The target is a winged helix-turn-helix domain-containing protein from Pseudomonas, possibly just one domain of it.

Target sequence: MKLEIWTLVKKSKLLTNGEFRVNLSKIELKLIEAIAQEPERKAKTDFLIRQINKQPNTYKGLPMCISRLRNKFKTSTNDERLFVSIRNYGYYTTKLIVVLE

Starting minibinder: HLSAAEKLRRIDRILKYYSKIDKKLARMLLKALREGASQKKIDRINRMIRKYLEQRVREIDEVNAQ

Modelled complex:
Amino acid sequence: MKLEIWTLVKKSKLLTNGEFRVNLSKIELKLIEAIAQEPERKAKTDFLIRQINKQPNTYKGLPMCISRLRNKFKTSTNDERLFVSIRNYGYYTTKLIVVLE
Amino acid sequence: HLSAAEKLRRIDRILKYYSKIDKKLARMLLKALREGASQKKIDRINRMIRKYLEQRVREIDEVNAQ
């Protein structure tokens, strides 16, 4: 059954809607959880960097990490978008995500 | 042409507006699933969620294009 609500299963590092299953790295899990828990499902770049235990003033890897995760989601699903960039701010997710411990 | 700051303000308004709708629809879907609602009802709620998520993305993309 395909749902328009996705479940993030933290124990198994899995993002699923009942039809598609996306296996996540530890960092990818932290990023999705952080943005999904924001009230408007958007997050600043610096906030996301801190959520993966990096320093915003020195860590330059977030755009690449987001790009790789976005592509993994797209490849694993029927061309769905997980993230949209907000210039000079960060990212928002296009998906409704419920976090399951 | 919109400045980056003005684009962000418009995107923030869009996301705030749709966030309320998203939460209401998510609650409706989760309730329907808990209660064992018909597949037709579940499909209808799913289509509503998809419609508003896509509409939100279109509006944000339009702001970014300016």

All structures and outcomes here are computed predictions, and no binding was measured.

Trial 1 is D22Y, and following it the binder is predicted to bind much more weakly. D22, in the binder's first helix, forms a salt bridge with target R41 and rests against target L96. The tyrosine variant cannot be placed reliably on the target. Losing the charge pair and adding a bulky ring could both contribute. D22 stays.

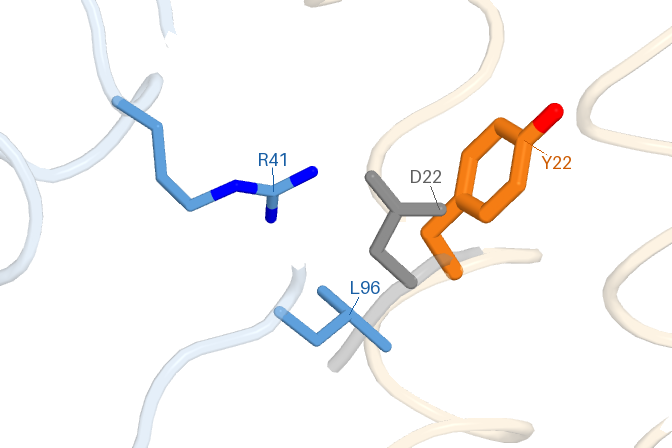
D22Y overlaid on the earlier design's pose near target R41 and L96, with the old side chain gray, the new one orange and target residues blue. Only one of the repeated predictions is pictured each time, with dashes for its possible hydrogen bonds; a bond that most other predictions lack is treated as absent in the text.

In trial 2, L53F produces looser predicted binding than the best design so far, which is still the starting sequence. L53, in the binder's second helix, only grazes target T94. Phenylalanine sits against T94 more fully, and binder R56 gains a hydrogen bond to that residue's backbone. These apparent gains don't explain the decline, and leucine is kept.

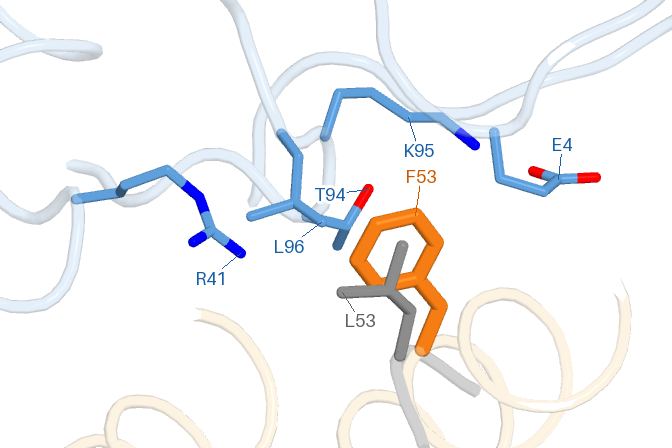
L53F with target E4, R41, T94, K95 and L96.

Trial 3 evaluates L29V, and this binder is predicted to bind more weakly. Both side chains reach target I5 from the first helix. With valine, however, binder L30 loses touch with I5 and binder S19 loses its hydrogen bond to the backbone of target P39. The shorter, beta-branched residue may fit this hydrophobic spot less well and shift the helix. Leucine remains.

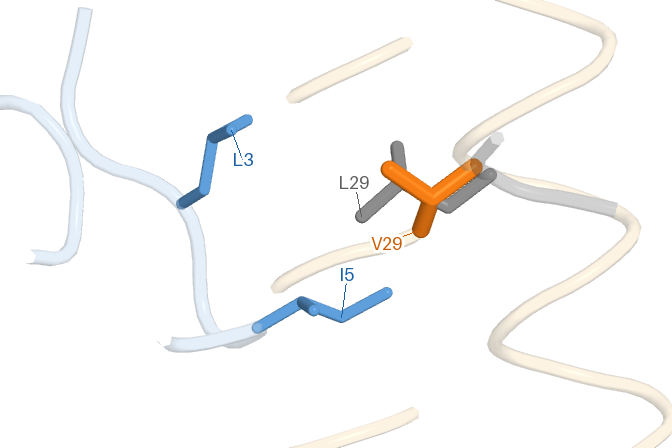
L29V beside target L3 and I5.

Trial 4 tests R56Y, and the prediction is strongly unfavorable. R56, in the second helix, lies close to target R41, another positive charge. Tyrosine would remove that repulsion, yet the variant has no dependable bound arrangement. Perhaps a rigid aromatic ring is hard to accommodate here, though there are no new contacts to check that against. The replacement is dropped.

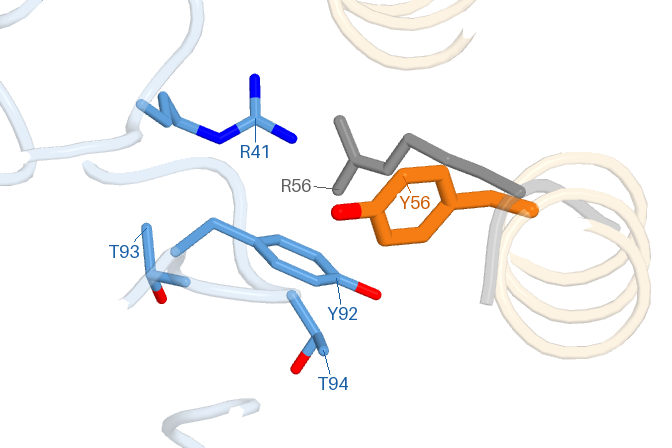
R56Y superimposed on the earlier design's pose, with target R41, Y92, T93 and T94.

Trial 5 is K16R, which on this prediction would make binding about the same. Lysine in the first helix lies against target E40, and so does arginine. Both are long and positively charged, suitable neighbors for a glutamate, so the exchange probably offers little that is new. K16 is retained.

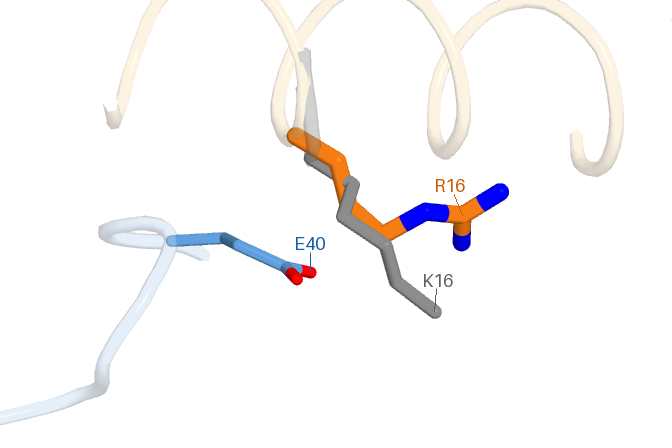
K16R next to target E40.

For trial 6, the L29E variant is built from the best design so far, and it is predicted to be the far weaker binder. Leucine's contact with target I5 gives way to a complex too uncertain to interpret. Burying a carboxylate against an isoleucine would be costly. Together with the valine result, this suggests that the position needs both leucine's nonpolar character and its reach, and L29 stays.

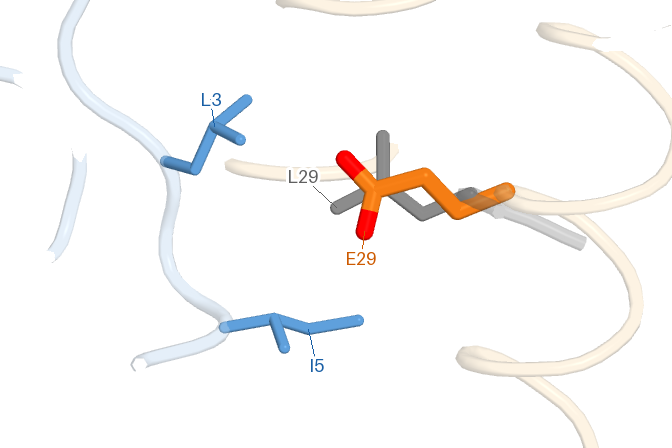
L29E laid over the earlier design's pose, near target L3 and I5.

Following K23V in trial 7, the binder is expected to bind about as strongly as before. K23, in the first helix, only brushes target P39, and valine makes no consistent contact. Binder S19 also slips away from target E40, at no evident cost. Position 23 seems peripheral, and the replacement is not carried forward.

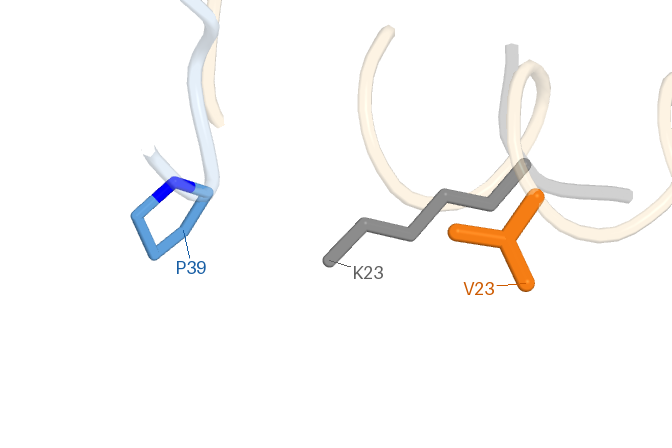
K23V near target P39.

In trial 8, L15Q produces much looser predicted binding than the best design so far. L15 extends from the first helix to target K42 and Y92, where it can cover the lysine's hydrocarbon stem and the tyrosine ring. With glutamine, no trustworthy complex emerges. The two side chains are similar in size, so the polar amide is the likely problem. L15 is kept.

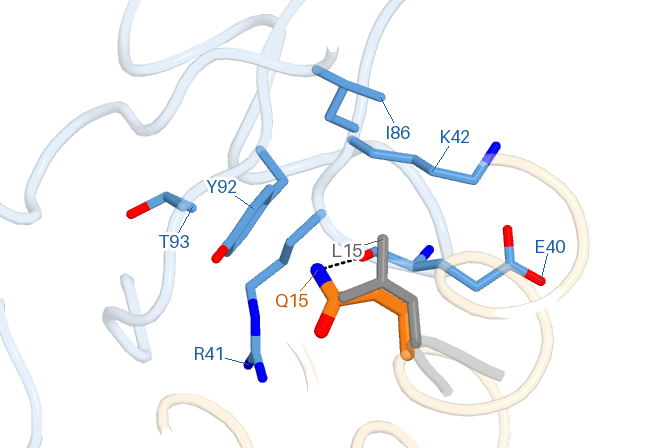
L15Q among target E40, R41, K42, I86, Y92 and T93.

Trial 9 evaluates A26S, and this binder is predicted to bind about as strongly as the best design so far. Alanine and serine both make only glancing contact from the first helix with target I5 and L96. Binder S19 loses its hydrogen bond to the backbone of target P39, so that bond alone is unlikely to explain the L29V result. The added hydroxyl brings no evident benefit, and alanine remains.

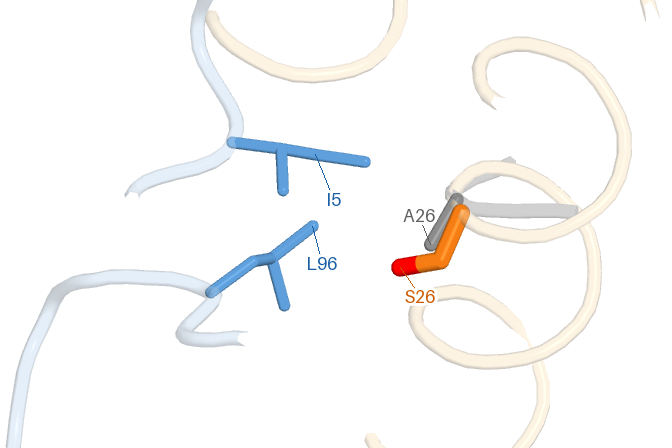
A26S with target I5 and L96.

Trial 10 tests D61S, and the predicted effect on binding is very unfavorable. D61, late in the second helix, forms a salt bridge with target R81. Serine is shorter and uncharged, and the variant's position on the target becomes uncertain. The charge pair may be what secures this end of the helix, so aspartate stays.

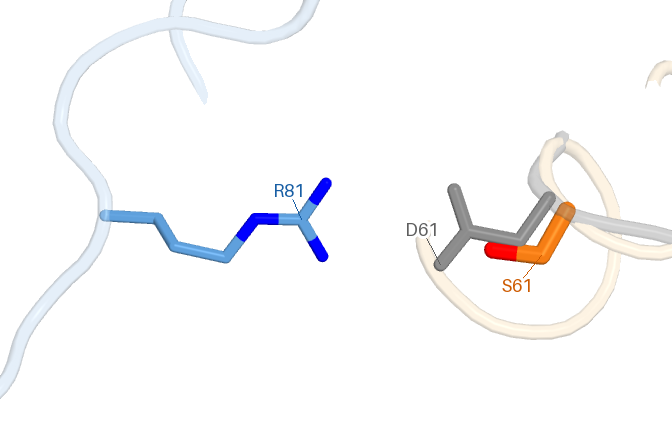
D61S overlaid on the earlier design's pose beside target R81.

Trial 11 is N64Q, which on this prediction would make binding much stronger. N64, near the binder's C-terminus, just skims target S85. Glutamine hydrogen-bonds to the backbone of target S85 and R87, and its own backbone also bonds to R87. The extra methylene probably lets the amide reach backbone groups at the edge of a target strand and the loop after it. Binder S19 loses its bond to target P39, but the variant still becomes the best design so far.

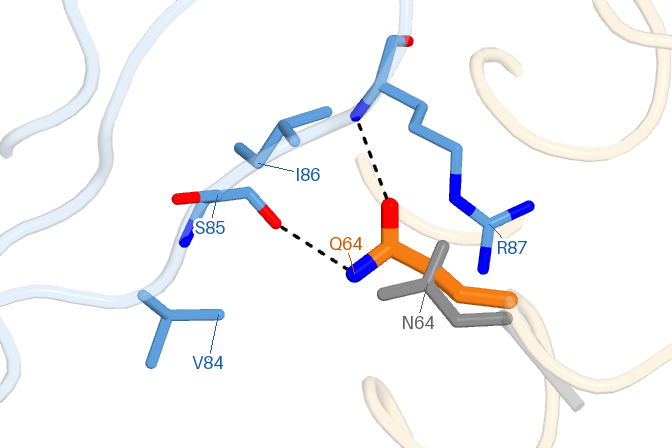
N64Q alongside target V84, S85, I86 and R87.

For trial 12, the I49R variant is built on the design carrying Q64, and it is predicted to be by far the weaker binder. I49, in the second helix, leans against target E4. Arginine might seem a natural partner for that glutamate, but no credible bound arrangement results. Isoleucine probably supplies a compact nonpolar surface that a long, charged side chain cannot replace. It is retained.

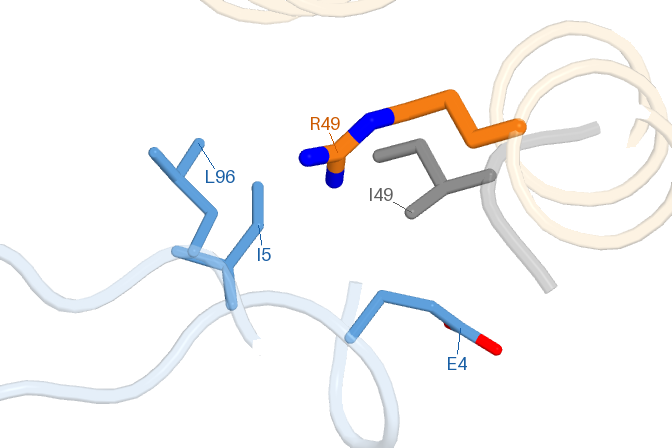
I49R with target E4, I5 and L96.

Following I11F in trial 13, the binder is predicted to bind more weakly. Either residue meets target I86 from the first helix, but other contacts rearrange. Binder L30 trades target I5 for V98, while binder D22 and I49 settle against target R41 and I5, respectively. Binder L15 leaves target E40, and binder L33 leaves target L3. The larger ring may nudge the helix into a poorer overall fit, and I11 stays.

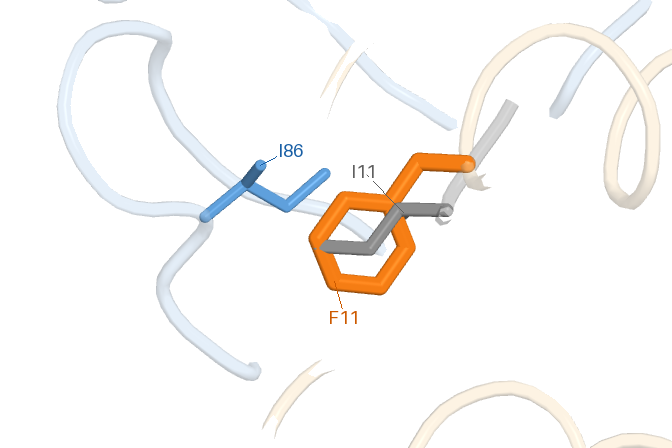
I11F against target I86.

In trial 14, R56E produces tighter predicted binding than the best design so far. In the Q64 design, R56 lies against target Y92 and hydrogen-bonds to it, but remains close to the like charge of target R41. Glutamate gives up the hydrogen bond, keeps the contact with the ring and forms a salt bridge with R41. Elsewhere, binder I49 gains target I5, binder L53 moves from target T94 to L96, and binder L15 and L33 lose target E40 and L3, respectively. Turning repulsion into attraction is the likely benefit, one that neutral, bulky tyrosine could not offer. E56 is carried forward with Q64.

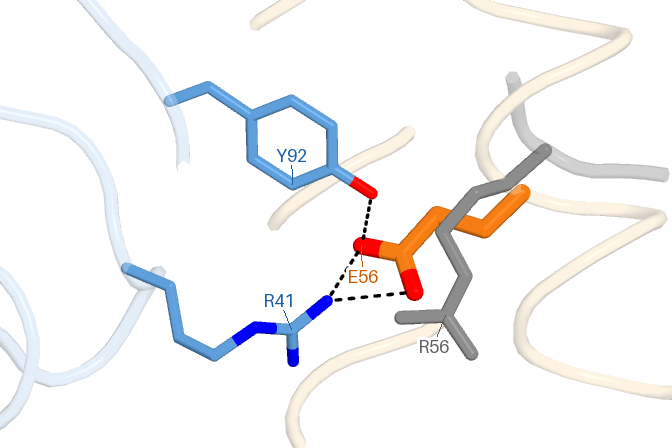
R56E with target R41 and Y92.

Trial 15 evaluates L15Y, and this binder is predicted to bind much more weakly than the best design so far. Tyrosine keeps leucine's contacts with target K42 and Y92 and adds target E40 and I86, so the contacts alone don't explain the loss. It may crowd the site or bury its hydroxyl. Considering glutamine as well, the position seems to need a nonpolar side chain of moderate size, and leucine remains.

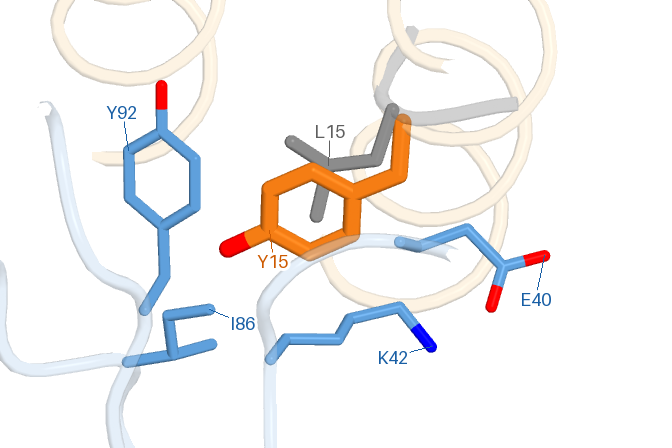
L15Y among target E40, K42, I86 and Y92.

Trial 16 tests A4E, and the predicted effect on binding is essentially neutral. Near the binder's N-terminus, alanine makes only faint contact with target N88. Glutamate hydrogen-bonds to N88 and forms a salt bridge with target R87. Polar contacts at the rim of an interface compete with water, which may be why these bring no clear gain. The replacement is not adopted.

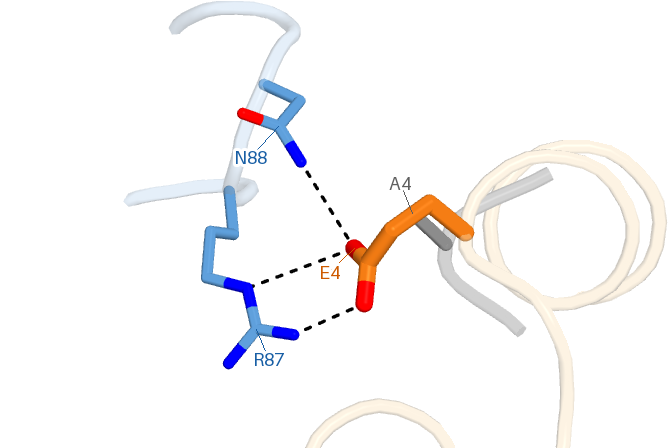
A4E near target R87 and N88.

Trial 17 is D61P, which on this prediction would make binding far weaker. The salt bridge to target R81 disappears, and proline finds no lasting partner. Binder Q64 also loses its hydrogen bonds to the backbone of target S85 and R87. Binder K23 gains a bond to the backbone of target P39 and binder R50 moves away from the like-charged target K2, but evidently neither compensates. As with serine, the missing charge is a likely cause, and proline may also distort the helix leading to Q64. D61 is kept.

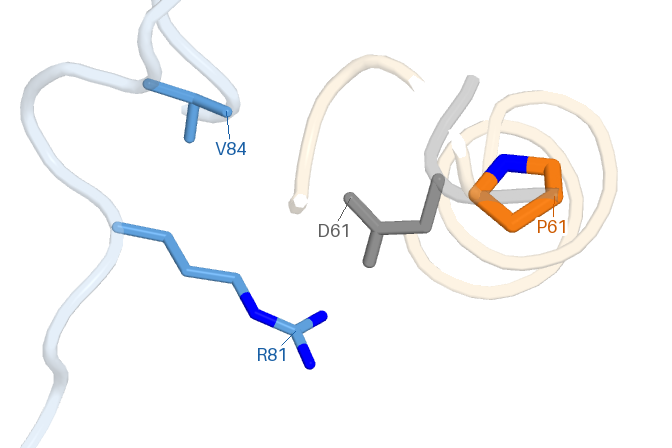
D61P with target R81 and V84.

For trial 18, the S19A variant is built from the best design so far, and it is predicted to be neither clearly stronger nor weaker. Serine in the first helix rests against target E40, whereas alanine only grazes target P39. The hydrogen bond from S19 to P39 was already lost with N64Q, so the hydroxyl probably has little left to contribute. Serine stays.

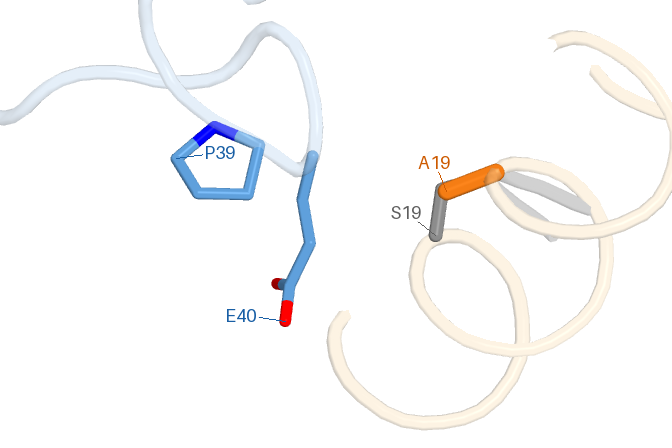
S19A beside target P39 and E40.

The best design overall carries N64Q and R56E. It is predicted to bind much more strongly than the starting minibinder, and its interface is modelled with confidence.

Final sequence: HLSAAEKLRRIDRILKYYSKIDKKLARMLLKALREGASQKKIDRINRMIRKYLEQEVREIDEVQAQ

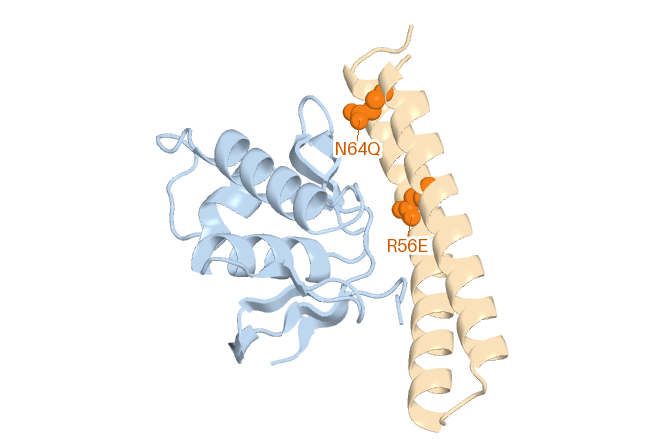
The whole final complex, with the target pale blue, the binder pale orange and the side chains that differ from the start as orange spheres.

Against this target, the predictions favor acidic side chains facing its arginines: binder D22 and E56 at target R41, and binder D61 at target R81. They also favor glutamine at binder position 64, long enough to hydrogen-bond to the backbone of target S85 and R87.

The nonpolar contacts do best with medium-sized aliphatic residues: binder I11 on target I86, L15 on K42 and Y92, L29 on I5, I49 on E4 and I5, and L53 on L96. The final model also pairs binder D12 with target K42, N46 with the backbone of target K2 and E4, and R50 with target E4 and E80, although those positions are untested. Binder positions 4, 16, 19, 23 and 26 tolerate the replacements tried without clearly benefiting.

The predictions argue against aromatic rings at binder positions 11, 15, 22, 53 and 56, polar or charged residues at 15, 29 and 49, a shorter side chain at 29, and giving up the aspartate at 61. Extra contacts alone are a poor guide, since the replacements that improve predicted binding here are those that reach the target's backbone or turn a charge repulsion into a salt bridge.